Target, ATP synthase subunit delta from Ruminococcus: MNGAVTSYATVLLTLPNASDAVADAQQTFQNCPLLTDSLSNPTISEAEKFAVIDRIFPESLRTFLKVVCQNGQIDSILEIFSEYQALERRQRHCAHAVLEYVTPLTDAQLTAMKKMICAKTGEPEVQLELHQNPELLGGFILHIGDDEYDRSVRSAVRNMRKSLIRR

Starting minibinder, 66 residues: SREERMRQLEKQLDVLQILYAAVEGAEEAARAEGGEEAERQLKELAKFKRLIEEQMEKVREEMERL

The two are predicted to dock like this:
């Protein structure tokens, strides 16, 4: 996978509601290899290529395709679309979690945390956001969606105080 | 279904017709520029136009068989 393909796919991921338009465009390129040949042909002017793009594709994809074409990457358009679809599937099947900590975690600790979150959520991947919070005094607080798992020293101290107070 | 295949073929033909028009535009621009490079370009564009025509014929033949 070359870096340009991933870069274009990432840009495509930022476009709102692109999934259906991309699937339709992918089919169009697959069903007509001469379309790619035309858009990559140096004898056909940029203005003509842009007119072709305007006539075939919806407005949501026109600027993207023109940029890909201008940068000489239209030969990779099917790879770009395939990578976009893979990234979009990962995003849908990726858990999101926030970890508040005092001491930065080692790579091994981060890997173990991600594995545990994947097991708890049933998702194959996790995007773990890291926030340093010295007020915890030690330990961590883990947020997975609306769930909170507080394993901080601050919480342990508060719980000890409550157990000593009869109410 | 037969109807879905027909729509796919109609779309392919529309795309090919748009490409054919773009090649004709490129030919016109090359003729206006003229010279040795333009002659080379026109030869390449003629070959490309023939490929588009061949594909349109294949699509039309499949449509007739539905």
């Amino acid at each position: 996978m070359n870096g340009a393909v991933t870069s274009y796919a990432t840009v495509l991921l930022t476009l709102p509601n692109a999934s259906d338009a991309v699937a339709d465009a992918q089919q169009t390129f697959q069903n007509c290899p001469l379309l790619t040949d035309s858009l990559s042909n140096p004898t056909i002017s940029e203005a003509e290529k842009f007119a072709v793009i305007d006539r075939i594709f919806p407005e949501s994809l026109r600027t993207f395709l023109k940029v890909v074409c201008q940068n000489g990457q239209i030969d990779s358009i099917l790879e770009i679309f395939s990578e976009y679809q893979a990234l979009e599937r990962r995003q849908r099947h990726c858990a999101h979690a926030v970890l508040e900590y005092v001491t930065p975690l080692t790579d091994a600790q981060l890997t173990a945390m991600k594995k545990m979150i994947c097991a708890k959520t049933g998702e194959p991947e996790v995007q773990l956001e890291l926030h340093q919070n010295p007020e915890l005094l030690g330990g961590f607080i883990l947020h997975i969606g609306d769930d909170e798992y507080d394993r901080s020293v601050r919480s342990a101290v508060r719980n000890m105080r409550k157990s000593l107070i009869r109410r | 279904s037969r109807e879905e295949r027909m729509r796919q073929l109609e779309k392919q033909l529309d795309v090919l017709q748009i490409l054919y028009a773009a090649v004709e535009g490129a030919e016109e621009a090359a003729r206006a520029e003229g010279g040795e490079e333009a002659e080379r370009q026109l030869k390449e564009l003629a070959k490309f136009k023939r490929l588009i025509e061949e594909q349109m014929e294949k699509v039309r033949e499949e449509m007739e068989r539905l």

All structures and binding outcomes here are computed predictions, not measurements.

## Variant 1

Problem: The starting binder is the first parent sequence. Its L19, on helix 1, rests against target L34, L35, S38 and V52. What is the verdict on L19->H?

Solution: Unfavorable: predicted binding weakens, so the parent stays. The binder docks differently, with H19 against target L15, T63 and F64. Polar histidine probably suits the original hydrophobic patch poorly.

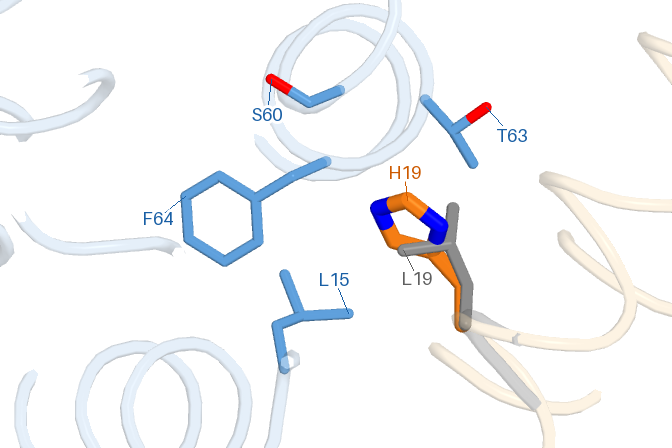
L19->H with the old binder overlaid on the new pose: old side chain gray, new orange, and target L15, S60, T63 and F64 blue. Each close-up shows one of several predicted models, with close polar atoms joined by dashes; the description keeps to bonds found in a majority of the models.

## Variant 2

Problem: Binder F48, on helix 2, lies against target L34, D37 and S38. After F48->K, is binding tighter or looser?

Solution: Tighter, the prediction says, and this becomes the parent sequence. K48 forms a salt bridge with target D37, suggesting that this acidic spot prefers a positive charge to an aromatic ring.

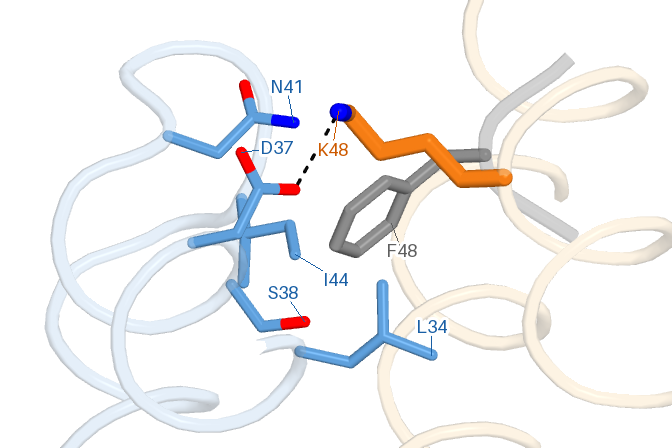
F48->K with target L34, D37, S38, N41 and I44.

## Variant 3

Problem: Binder A22, on helix 1, grazes target E48 and V52. Is A22->H predicted to bind better?

Solution: No, far worse, and it is dropped. No reliable binding arrangement emerges, perhaps because a ring cannot fit where alanine's methyl group sits.

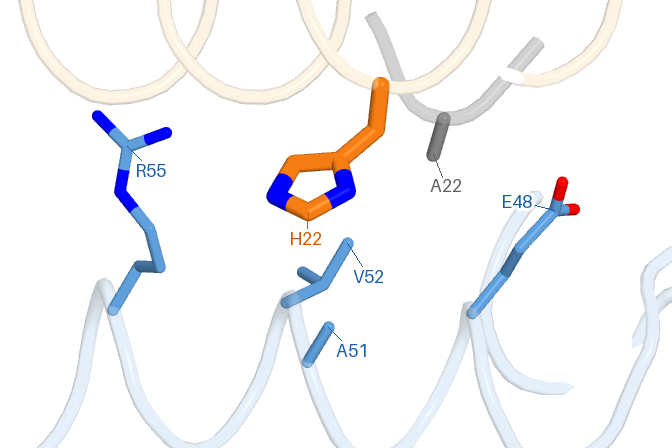
A22->H with target E48, A51, V52 and R55.

## Variant 4

Problem: Binder L19 contacts target L34 and L35, binder A26 meets target I44, and binder E44 hydrogen-bonds to target T43. Does L19->F/A26->L/E44->D help or hurt?

Solution: It hurts: predicted affinity drops sharply, and the parent stays. The binder cannot be placed with confidence. The two larger residues may crowd the interface and the shorter aspartate may miss target T43, but these effects cannot be separated.

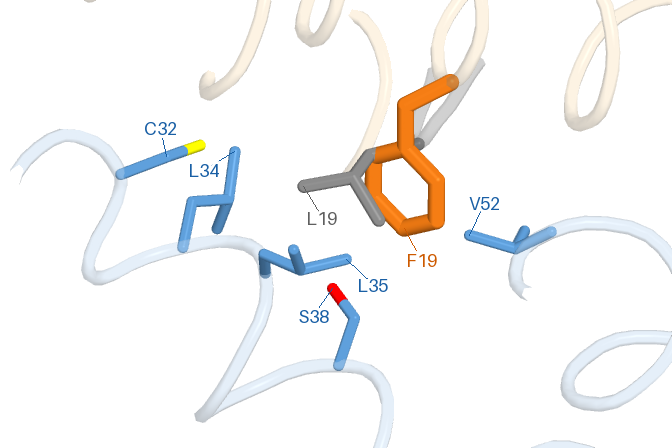
L19->F with target C32, L34, L35, S38 and V52.

## Variant 5

Problem: Binder V15, on helix 1, nestles among target C32, L35 and I56. What is the outcome of V15->M?

Solution: Modelled binding is severely impaired, so valine stays. The docking becomes uncertain. Methionine is also hydrophobic, so the likely trouble is fitting its longer chain into a compact space.

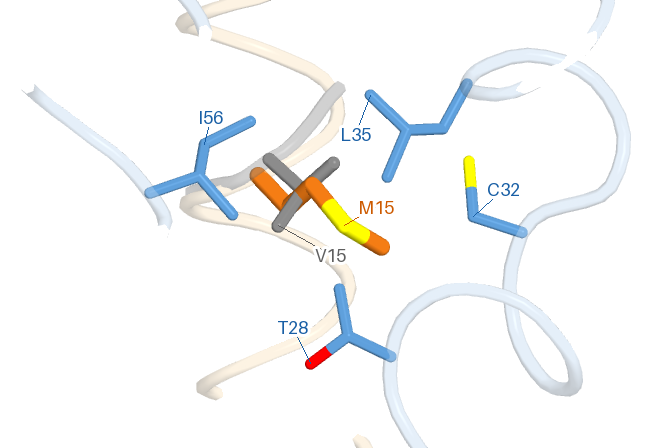
V15->M with target T28, C32, L35 and I56.

## Variant 6

Problem: Binder Q12 touches target N31, while binder E44 hydrogen-bonds to target T43 and binder K48 pairs with target D37. What is the verdict on Q12->E/E44->K/K48->M?

Solution: Unfavorable: predicted binding is much weaker, and nothing is kept. E12 only brushes target N31 and C32, K44 skims target T43, and M48 lies against target D37, S38 and N41. Losing both the hydrogen bond and the salt bridge is a plausible cause.

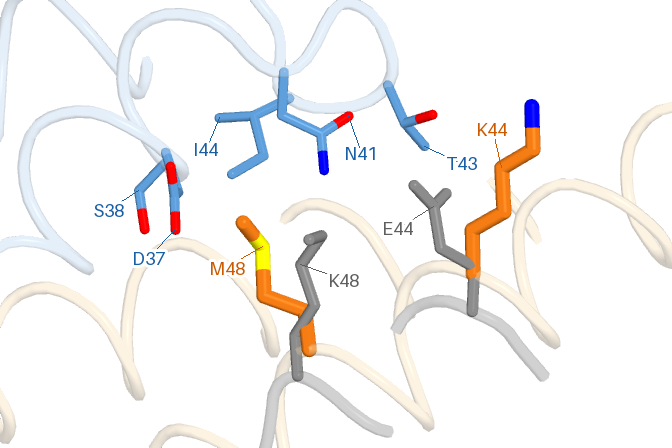
K48->M/E44->K with target D37, S38, N41, T43 and I44.

## Variant 7

Problem: Binder K11 lightly touches target T28 and I56, and binder L51 grazes target L34. After K11->R/L51->F, is binding stronger or weaker?

Solution: Much weaker in the prediction, so the parent stays. R11 hydrogen-bonds to the backbone of target I56, and F51 settles against target L34. These seemingly useful contacts do not explain the loss.

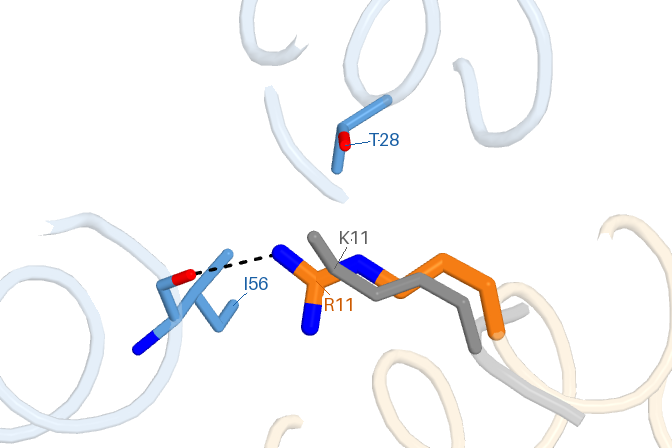
K11->R with target T28 and I56.

## Variant 8

Problem: Binder K11 skims target T28 and I56, binder V15 contacts target C32, L35 and I56, and binder Q41 meets target T43. Is K11->M/V15->T/Q41->Y predicted to beat the parent?

Solution: No, it fares far worse and is dropped. No dependable complex emerges. Threonine's hydroxyl may be unwelcome in a hydrophobic site, though the other changes could also contribute.

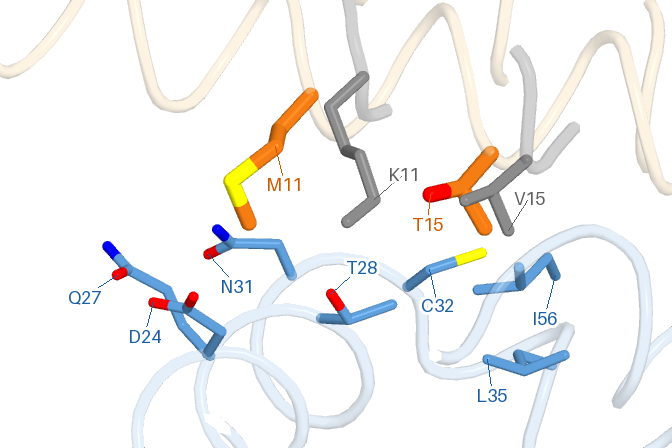
V15->T/K11->M with target D24, Q27, T28, N31, C32, L35 and I56.

## Variant 9

Problem: On binder helix 1, E3 has no lasting target contact and A26 rests on target I44. Is E3->A/A26->S good or bad for binding?

Solution: Good: predicted affinity rises, and both changes join the parent sequence. S26 hydrogen-bonds to the backbone of target S45, and binder K11 gains a hydrogen bond to target T28. Serine's small polar side chain plausibly suits the loop, although neither change is tested alone.

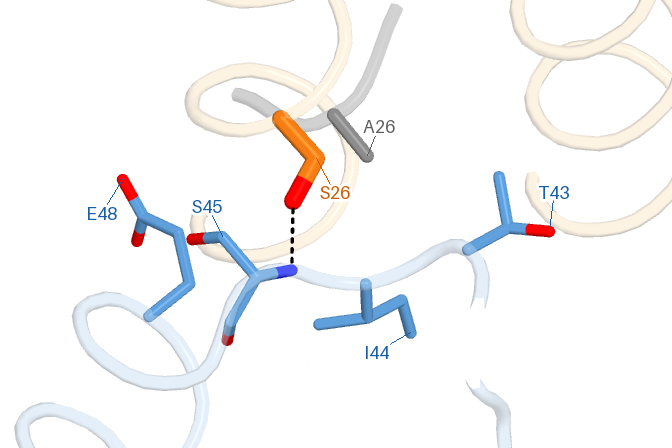
A26->S with target T43, I44, S45 and E48.

## Variant 10

Problem: Binder L16 lies on target C32 and L34. Binder A21 grazes target E48 and R55, and binder I52 grazes target L34. How does L16->P/A21->G/I52->L turn out?

Solution: Computed binding is greatly impaired, so the parent stays. P16 only brushes target C32, and G21 has no stable contact. Binder L51 and L52 now meet target L34, but binder Q55 leaves it, and the K11 and S26 hydrogen bonds vanish. Proline and glycine probably destabilize helix 1.

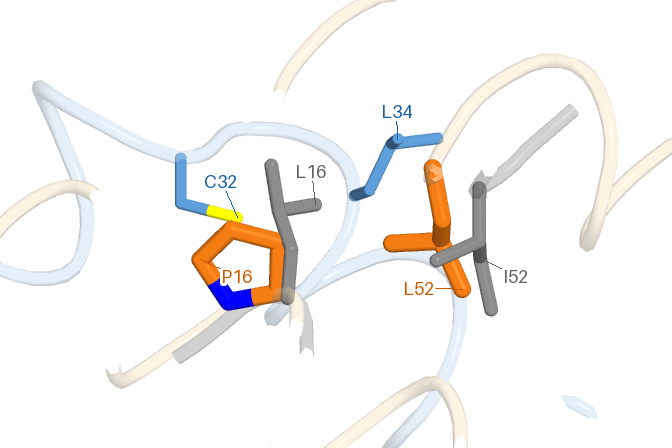
L16->P/I52->L with target C32 and L34.

## Variant 11

Problem: Binder V15 and L19 together cover target C32, L34, L35, V52 and I56, while binder A22 skims target E48 and V52. What is the verdict on V15->I/L19->R/A22->I?

Solution: Unfavorable: expected binding is far weaker, and the variant is discarded. Its placement is unreliable. A charge in the hydrophobic patch is a likely cause, possibly compounded by extra bulk on either side.

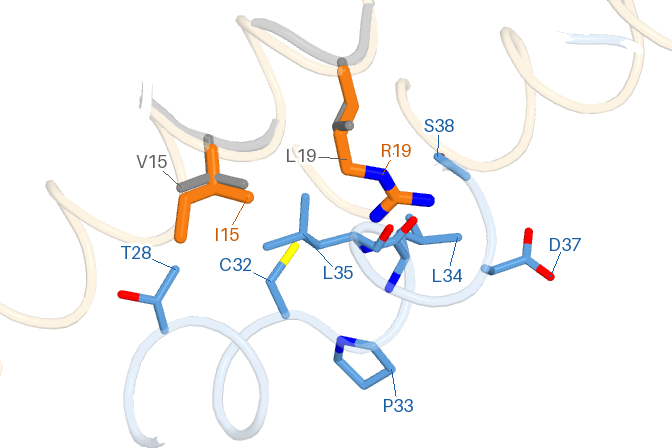
V15->I/L19->R overlaid on the earlier design's pose, with target T28, C32, P33, L34, L35, D37 and S38.

## Variant 12

Problem: Binder L16 contacts target C32 and L34, binder S26 bonds to target S45's backbone, and binder K48 pairs with target D37. After L16->F/S26->D/K48->Y, is binding tighter or looser?

Solution: Looser, as modelled, so the parent stays. F16 loses steady contact, and binder Q41 leaves target T43. D26 hydrogen-bonds to target S45 but sits near negatively charged target E48. Y48 hydrogen-bonds to target S38 and touches target I44. The new bonds apparently cannot offset the repulsion, lost packing and lost salt bridge.

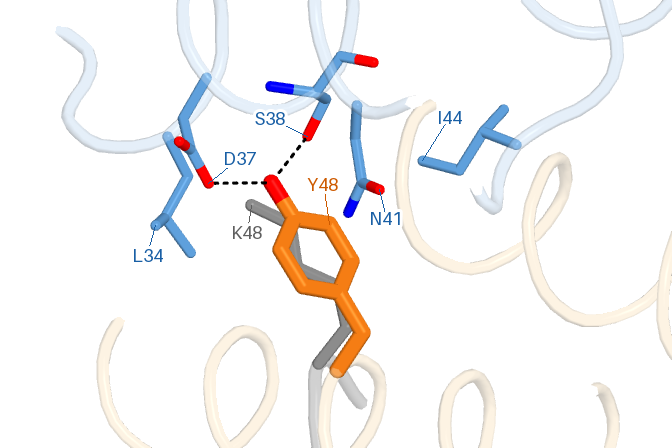
K48->Y with target L34, D37, S38, N41 and I44.

## Variant 13

Problem: Binder A21 brushes target E48 and R55, binder A22 brushes target E48 and V52, and binder K48 pairs with target D37. Is A21->L/A22->V/K48->L predicted to bind better?

Solution: No, worse, and it is not kept. V22 presses on target E48 and V52, and binder L51 on target L34, but L21 and L48 make only glancing contacts. Losing the salt bridge and the binder's K11 and S26 hydrogen bonds probably outweighs the added packing.

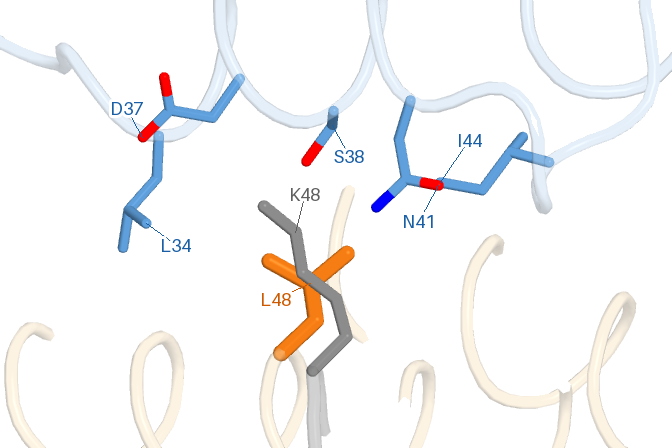
K48->L with target L34, D37, S38, N41 and I44.

## Variant 14

Problem: Binder A30 has no stable contact, binder L51 grazes target L34, and binder Q55 rests on that same leucine. Does A30->L/L51->E/Q55->E help or hurt?

Solution: It helps: predicted affinity rises, and all three changes enter the parent sequence. L30 brushes target T43, E55 still lies on target L34, and E51 sits near the like charge of target D37. These contacts do not explain the gain, and no single change can be credited.

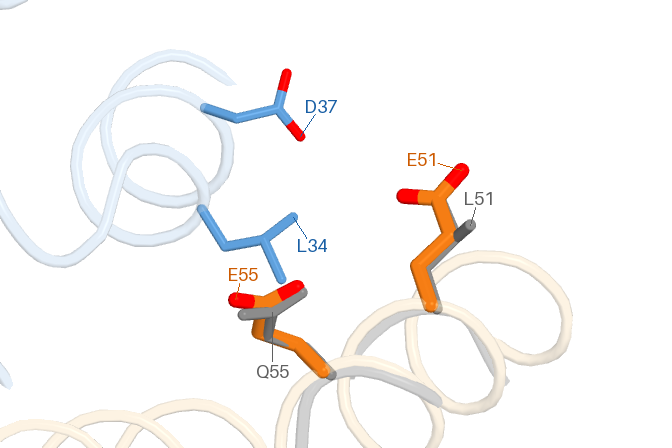
L51->E/Q55->E with target L34 and D37.

## Variant 15

Problem: Binder A21 lightly touches target E48 and R55. What is the outcome of A21->E?

Solution: Predicted binding is about unchanged, so alanine stays. E21 forms a salt bridge with target R55, but competition from water may leave little net benefit.

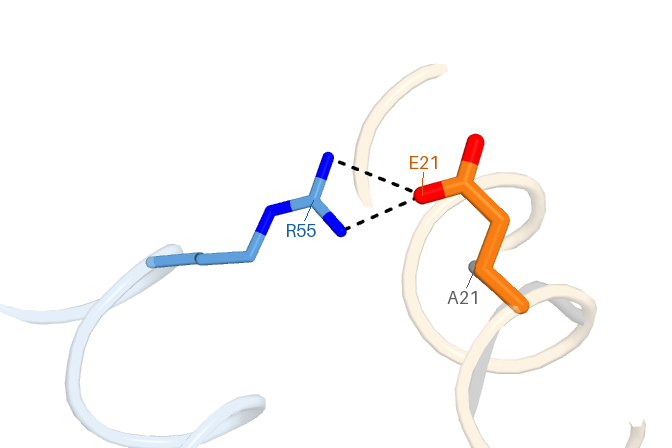
A21->E with target R55.

## Variant 16

Problem: In the current parent, binder K11 only skims target T28. What is the verdict on K11->H?

Solution: Indifferent: modelled binding hardly moves, and lysine stays. H11 hydrogen-bonds to target T28, which suggests that this bond alone adds little.

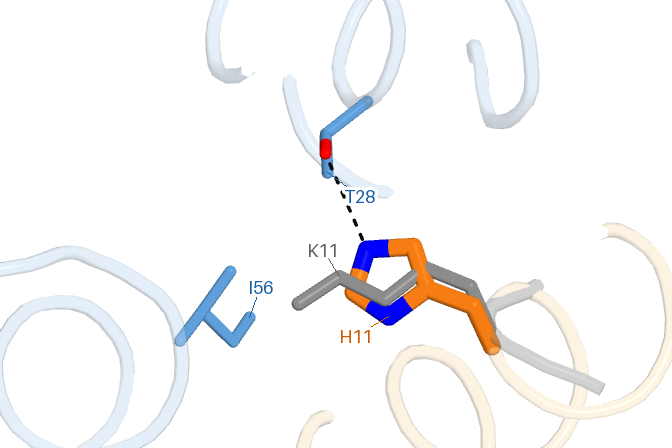
K11->H with target T28 and I56.

## Variant 17

Problem: Binder L42, on helix 2, makes no consistent target contact. After L42->A, is binding stronger or weaker?

Solution: Apparently neither; the prediction is similar, and the parent stays. A42 also sits clear of the target, which probably explains the tolerance, although binder S26 gains a hydrogen bond to target S45.

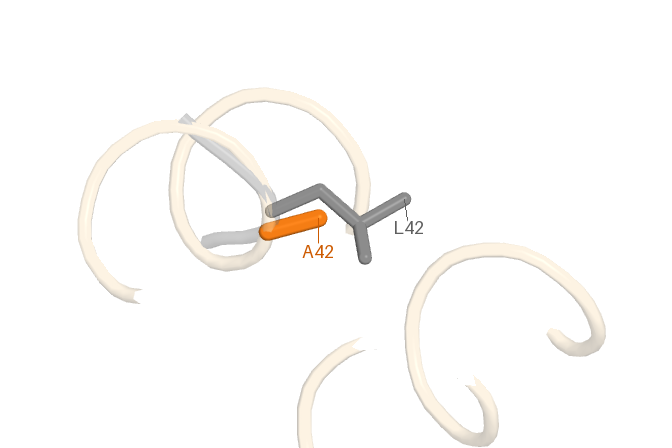
L42->A, with no target residue near enough to draw.

## Variant 18

Problem: Binder A22 sits just within reach of target E48 and V52. Is A22->W predicted to be the better binder?

Solution: No, far worse, so alanine stays. No convincing docking is found. As with histidine, a bulky ring probably keeps helix 1 from seating against the target.

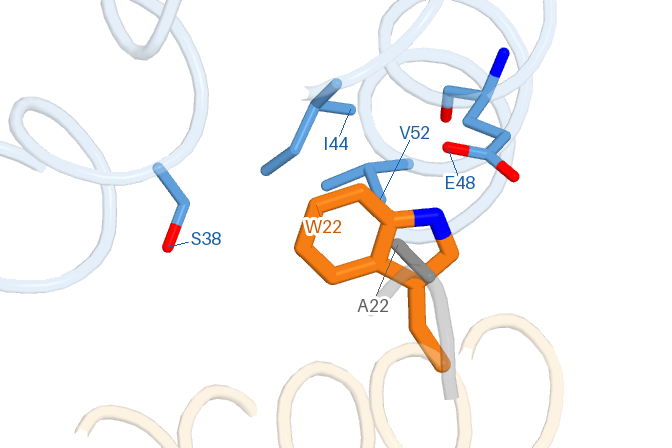
A22->W with target S38, I44, E48 and V52.

## Variant 19

Problem: Binder Q41, on helix 2, leans on target T43. Is Q41->M good or bad for binding?

Solution: Neither, really: predicted binding holds steady, and glutamine stays. M41 also rests on target T43, so a similarly sized side chain seems sufficient, polar or not.

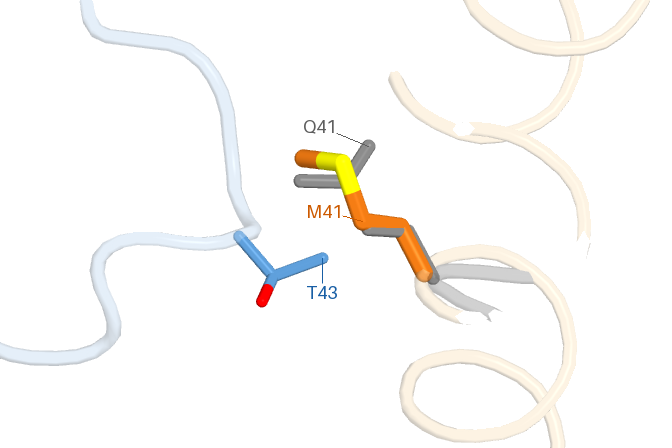
Q41->M with target T43.

## The final design

The best design overall is variant 14, carrying E3->A/A26->S/A30->L/F48->K/L51->E/Q55->E. It is predicted to bind far better than the start, with a confidently modelled interface.

Final sequence: SRAERMRQLEKQLDVLQILYAAVEGSEEALRAEGGEEAERQLKELAKKKREIEEEMEKVREEMERL

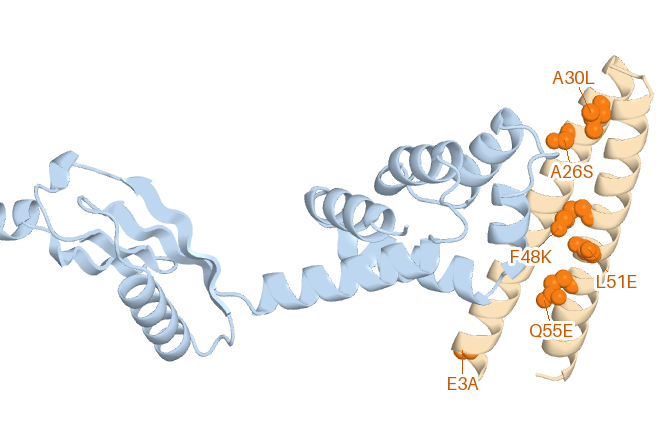
The final complex, with the target pale blue, the binder pale orange and side chains that differ from the start as orange spheres.

## What this target wants

The predictions favor a closely fitted hydrophobic face on binder helix 1, where V15, L16, I18 and L19 cover target C32, L34, L35, V52 and I56. They prefer compact valine at 15, leucine at 19 and small alanine at 22. Binder Q12 and V23 extend this face to target N31 and I44.

Around that core, they favor specific polar partners: binder K48 for target D37, binder S26 for the backbone of target S45, and binder E44 for target T43. Only the lysine's benefit is shown by a single change. Binder Q41 and L45 also rest on target T43, and binder E55 on target L34.

The predictions argue against rings at binder position 22, a long side chain at 15, polar or charged residues at 19 and giving up the positive charge at 48. Proline and glycine within helix 1 are probably best avoided too. An extra hydrogen bond or salt bridge, as at binder positions 11 and 21, does not necessarily improve predicted binding.